Interviewer: The target is a DUF5640 domain-containing protein from Hymenobacter, or possibly one domain of it: MRFYTTLLLSAFLLILSSCKEDTVAPTTLFGRQWYNTFTPDEKDFFTFRTTSQTIGWRYDAFRMEADGNFIEYGLGPTDAGEERPGTWTETGKYTYQIKFTDPQRQGYTLHVQGVDSETLKARRTY

The starting binder is a nanobody, numbered sequentially rather than by an antibody scheme: QVQLQESGGGLVQAGGSLRLSCAASGSISSIEGMGWYRQAPGKEREFVAGIYSDGRTKYADSVKGRFTISRDNDTVYLQMNSLKPEDTAVYYCAALIELPGSTKQQGLYWGQGTQVTVSS

Predicted structure:
Amino acid sequence: MRFYTTLLLSAFLLILSSCKEDTVAPTTLFGRQWYNTFTPDEKDFFTFRTTSQTIGWRYDAFRMEADGNFIEYGLGPTDAGEERPGTWTETGKYTYQIKFTDPQRQGYTLHVQGVDSETLKARRTY
Amino acid sequence: QVQLQESGGGLVQAGGSLRLSCAASGSISSIEGMGWYRQAPGKEREFVAGIYSDGRTKYADSVKGRFTISRDNDTVYLQMNSLKPEDTAVYYCAALIELPGSTKQQGLYWGQGTQVTVSS
């Protein structure tokens, strides 16, 4: 009668203590691909969109997953599409450290602003 | 602080030719490439041709063999031959400019556009 209720409350407390769901990253940031428009502002934040608008000459996109996975998309040495997998970790409010699976590829800090369902602004610092 | 000035657009009959020019001025010390995009009414802006600082060129499939891009200092040219009504669009000059303090970040900067109209 009371035994199951007590155990369920204890299990809930253990689950809540994981704190993974308390991260600050906006949910609209995850699960979608963000295409660089190559349009910087005065602070060097680039506008990204969820739809590819100007691909031809340059290509840059990224995808973040809530589980910590990160993929960058770009052009390789032969101008063919290239996927660059890695991970992200939160280092500040809307600020993420990117590390690539390839250890020879330099990581960076990703600074994110103004996220909505169709656009965001982001800046990379090395 | 970068300004792009297009010229050479106009009205031409199908099969004709036009030459577009784009001069870059202002704070242009780090131009890494220049090129052309176009936008027809009701369509998205699309890449036409580009030339990198190392001289390599790239063309959209729809213009290959008909258009030629070239560059002289901070001026880029697009020679458009065998024009078709489908080439009717506003043509935008674009410059790839390296942002200060970064070796991996480049922005696209746009001209005001020049109208090309190809009539049958």

Where does it sit?

Designer: All structures and effects on binding here are computed, so take them as plausible guesses rather than measurements. The site spans target loop residues F38, P40, D44, G56, W57, R58 and Y126, and strand residues including F46 and R124. The binder's F47, Y52, L96 and L108 gather around target W57, while the rest of the contact comes mostly from CDR3.

Interviewer: Start with the binder swap L99→I, in CDR3.

Designer: It is predicted to be harmless, with no real gain. Both side chains rest against target P40, D44 and F46, so this patch seems to accept either shape of hydrocarbon. The starting design remains the current lead.

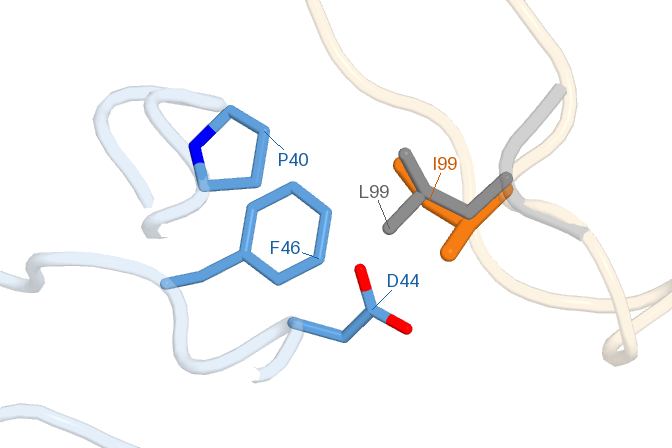
L99→I beside target P40, D44 and F46, with the old side chain gray, the new one orange and target residues blue. Here and below, any dashes link polar atoms that lie close in one sampled model; the description keeps to bonds found in a majority of the models.

Interviewer: What about G50→F, in CDR2?

Designer: That mutant is a poorer predicted binder. Glycine only grazes target W57, whereas the phenylalanine lies against target F30 and A66, with the nanobody docked differently. The original arrangement probably has no room for a ring. We keep glycine.

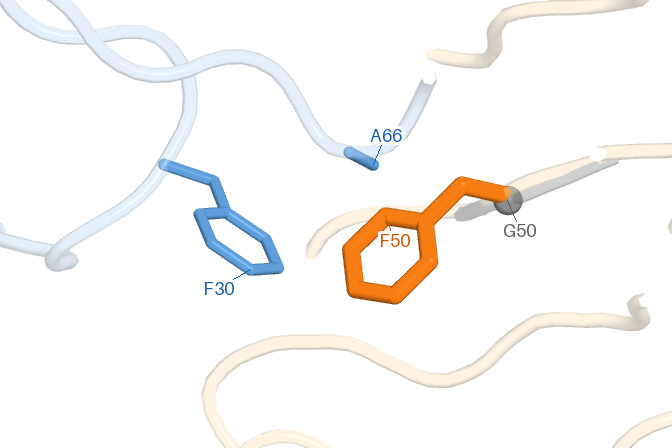
G50→F with target F30 and A66, the old binder overlaid on the new pose.

Interviewer: And K104→S together with Q105→D, both in CDR3?

Designer: The pair is predicted to impair binding severely and is dropped. Binder K104 lies against target Y126, while Q105 contacts target F46 and hydrogen-bonds to the backbone of R124. The mutant has no reliable placement. Shorter side chains may fail to reach those partners, but I can't divide the blame.

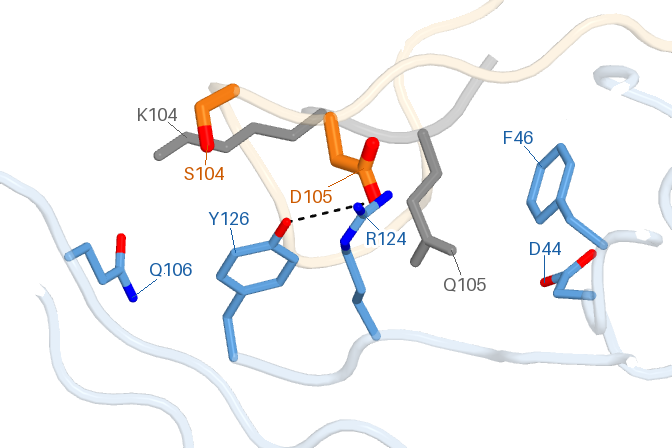
K104→S and Q105→D with target D44, F46, Q106, R124 and Y126.

Interviewer: How does I51→V in CDR2 fare with L96→V in CDR3?

Designer: This is a far poorer predicted binder, so neither swap stays. Binder I51 only brushes target W57, but L96 nestles against both W57 and R58. With two valines, the binder cannot be positioned with confidence. I suspect the lost reach at 96, though this mutant doesn't isolate it.

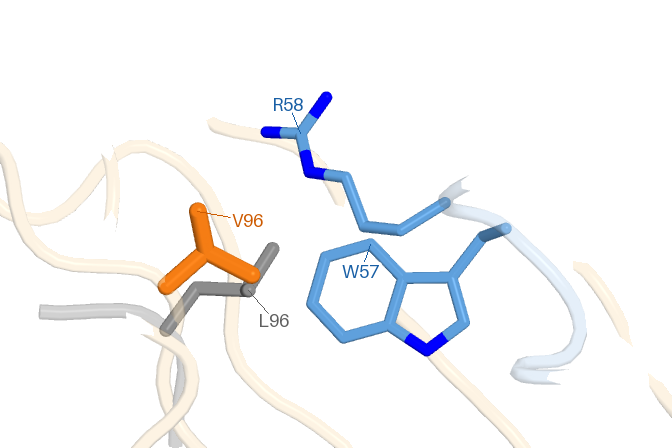
L96→V with target W57 and R58.

Interviewer: What does L108→I do, further along CDR3?

Designer: It is predicted to improve binding, and this becomes the current lead. Both residues touch target F38 and share a backbone-to-backbone hydrogen bond with it. Isoleucine gives up leucine's contact with target W57, so the contacts don't explain the gain. Branching close to the backbone favors an extended chain, which might steady that hydrogen bond.

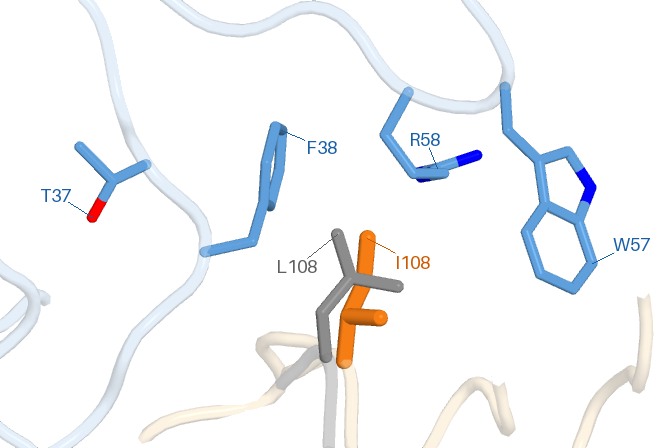
L108→I with target T37, F38, W57 and R58.

Interviewer: Take T103→D, also in CDR3.

Designer: It is predicted to be harmful, and threonine stays. Threonine skims target D44, R123, R124 and Y126, while aspartate makes no lasting contact. Repulsion from D44 or a change in loop shape could be responsible, but such faint contacts settle little.

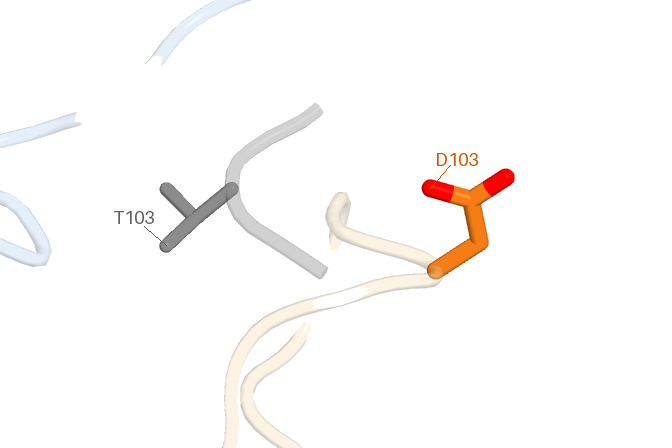
T103→D, the old binder overlaid on the new pose, with no target residue near enough to draw.

Interviewer: What happens with L96→E?

Designer: It is predicted to impair binding drastically, so leucine stays. Its packing against target W57 and R58 gives way to a complex with no dependable arrangement. Glutamate might look like a partner for R58, but the likely cost is burying a charge where a nonpolar side chain meets the tryptophan ring.

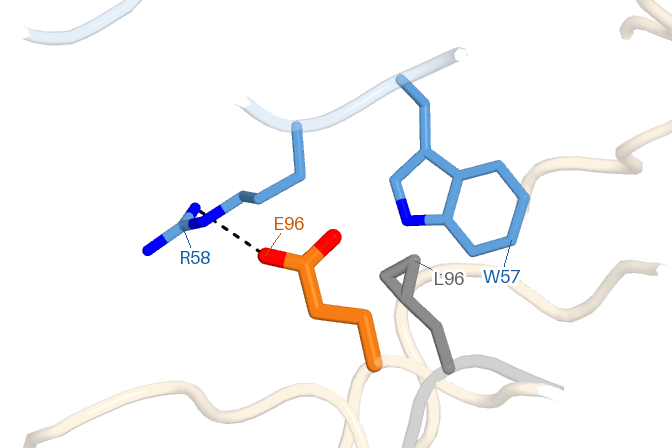
L96→E with target W57 and R58.

Interviewer: And Y52→E, in CDR2?

Designer: This mutant is a better predicted binder and takes over as the current lead. In the previous lead, tyrosine packs against target W57 and hydrogen-bonds to it. Glutamate loses the packing, keeps a hydrogen bond and adds a salt bridge to target R58. From this position, an acid apparently can serve both residues at once.

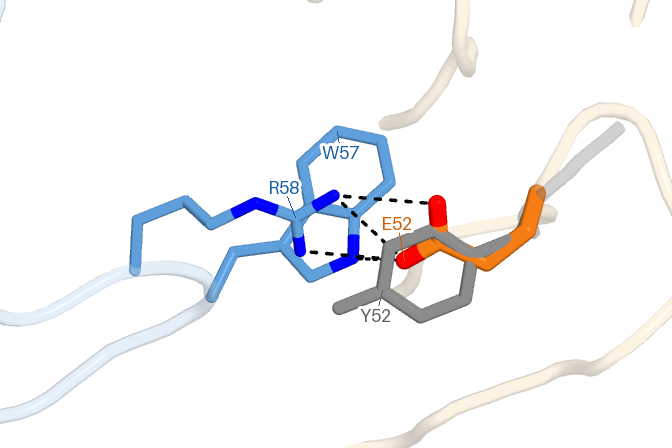
Y52→E with target W57 and R58.

Interviewer: How about the binder's Q106→Y, in CDR3?

Designer: The swap is predicted to be very harmful and is discarded. Glutamine hydrogen-bonds to target R58, while tyrosine only grazes target F38, F46 and R58. The larger, stiffer side chain seems to sacrifice a well-placed polar bond without finding a snug fit.

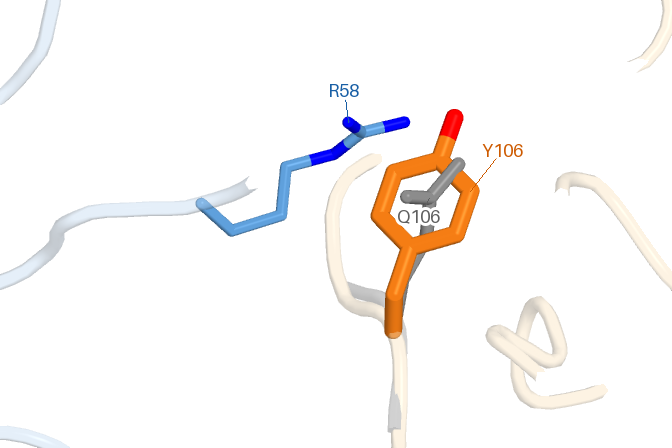
Binder Q106→Y with target R58.

Interviewer: What of Y109→T, at the end of CDR3?

Designer: It is predicted to leave binding essentially unchanged. Tyrosine leans on target P40, and threonine has no persistent partner, which suggests that this contact contributes little. The current lead keeps tyrosine.

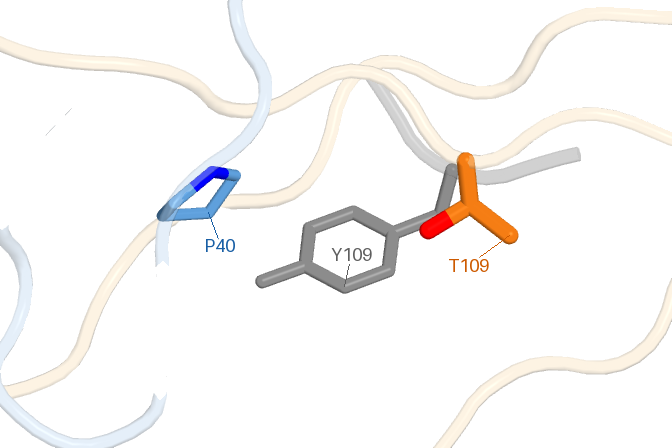
Y109→T with target P40.

Interviewer: What if the charge at 52 is reversed, with E52→R?

Designer: That gives a much poorer predicted binder, so glutamate stays. The hydrogen bond to target W57 and the salt bridge to R58 disappear. Arginine instead lies against W57 and pairs with target D79. Binder R56 also pairs with D79 and L96 picks up target F38, while binder Y37 leaves W57. These new contacts apparently can't make up for replacing R58's acidic partner with a like charge.

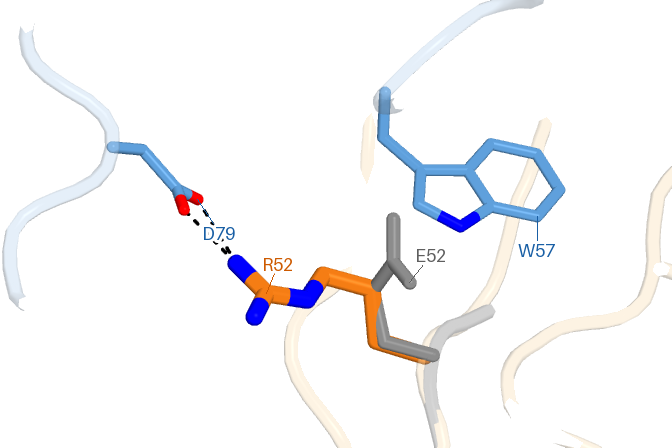
E52→R with target W57 and D79, the old binder overlaid on the new pose.

Interviewer: Consider G33→M in CDR1, combined with Q105→D.

Designer: Together they are predicted to impair binding, and neither is kept. Glycine brushes target W57, while methionine brushes target I55 and R58. At 105, aspartate retains glutamine's contact with target F46 but not with R124.

Elsewhere, binder Y37 and L96 come off W57, and Y37 replaces binder K58 in hydrogen-bonding to the backbone of target G56. Binder E52 gains packing on W57, and binder R56 pairs with target D79. Either swap could drive this reshuffling.

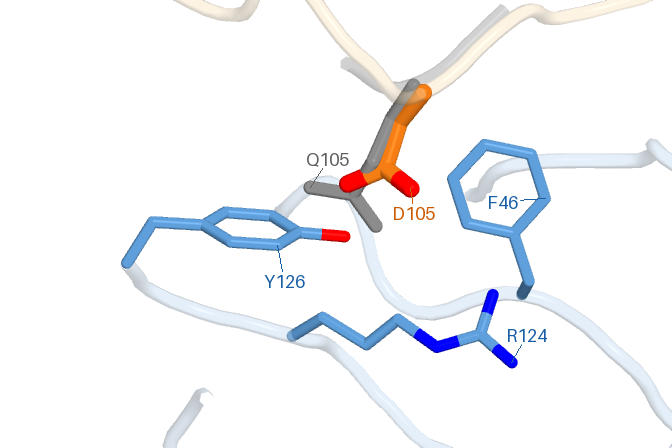
Q105→D with target F46, R124 and Y126.

Interviewer: And G33→N alone?

Designer: It is predicted to be strongly harmful, so glycine remains. Asparagine makes fuller contact with target W57. Binder Y37 gains a hydrogen bond to target G56's backbone, binder R56 pairs with target D79, and L96 reaches target F38. However, binder Q106 loses its hydrogen bond to target R58. My inference is that a side chain at 33 disturbs the fit around W57 and R58, which would also suit the methionine result.

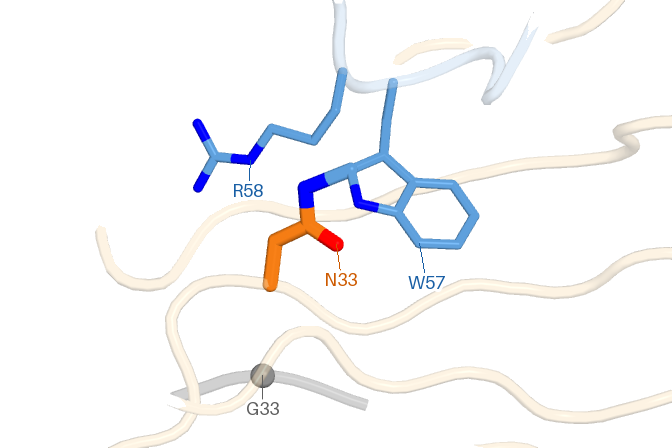
G33→N with target W57 and R58.

Interviewer: What comes of E98→R with L99→V, in CDR3?

Designer: The combination is predicted to be helpful, and both swaps enter the current lead. Neither residue at 98 holds a steady contact with the target. Valine at 99 stays against target D44 and F46 but lets go of P40. Losing a negative charge may suit the acidic D44 region, but the contacts offer no clear explanation, and neither swap can be credited alone.

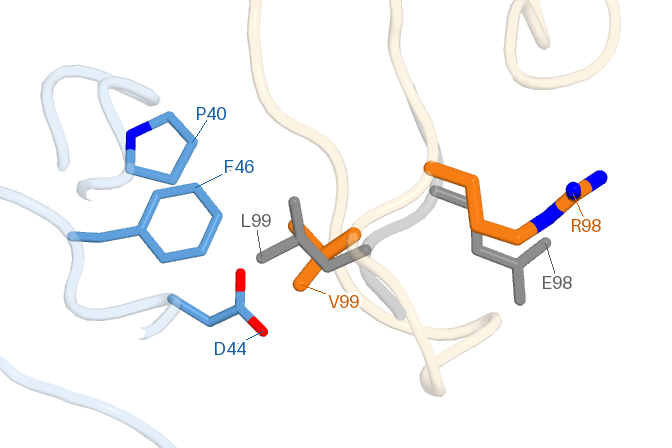
E98→R and L99→V with target P40, D44 and F46.

Interviewer: How does L96→T compare?

Designer: It is a poorer predicted binder, and leucine is retained. Threonine still sits against target W57 and R58 and even hydrogen-bonds to R58. Binder E52 gains packing on W57, and I108 on R58. Given the valine and glutamate mutants too, I infer that leucine's size and nonpolar surface matter more here than an extra polar bond.

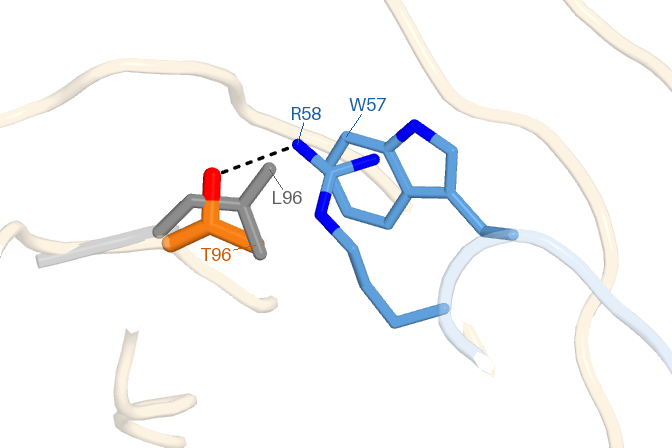
L96→T with target W57 and R58.

Interviewer: Which design comes out best overall?

Designer: The one carrying Y52→E, E98→R, L99→V and L108→I. It is a far better predicted binder than the start, with a confidently modelled interface.

Its sequence is: QVQLQESGGGLVQAGGSLRLSCAASGSISSIEGMGWYRQAPGKEREFVAGIESDGRTKYADSVKGRFTISRDNDTVYLQMNSLKPEDTAVYYCAALIRVPGSTKQQGIYWGQGTQVTVSS

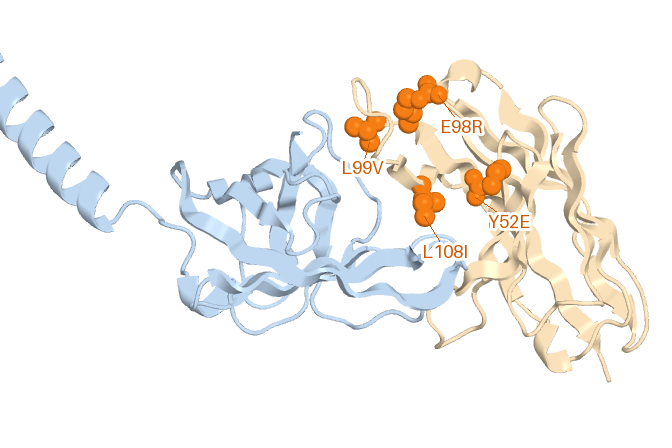
The final complex, with the target pale blue, the binder pale orange and side chains that differ from the start shown as orange spheres.

Interviewer: So what does this target want from a binder?

Designer: The predictions favor a close fit around target W57 and R58. Binder Y37, F47 and L96 pack against the tryptophan, and leucine is the preferred residue among those tried at 96. An acid at binder 52 engages both target residues, while binder Q106 supplies another hydrogen bond to R58.

Around that center, they favor isoleucine at binder 108 against target F38 and accept several aliphatic side chains at 99 against F46. Binder K104 and Q105 are best kept for reaching target Y126, F46 and R124, though neither is tested alone. In the final model, binder K58 also bonds to target G56's backbone and pairs with D79, and framework E44 pairs with target R49. The ring at binder 109 looks dispensable.

The predictions argue against replacing the binder's glycines at 33 and 50 with larger residues, and against a short or polar residue at 96, a positive charge at 52, aspartate at 103 or tyrosine at 106. New contacts don't appear to pay when they disturb the fit around target W57 and R58.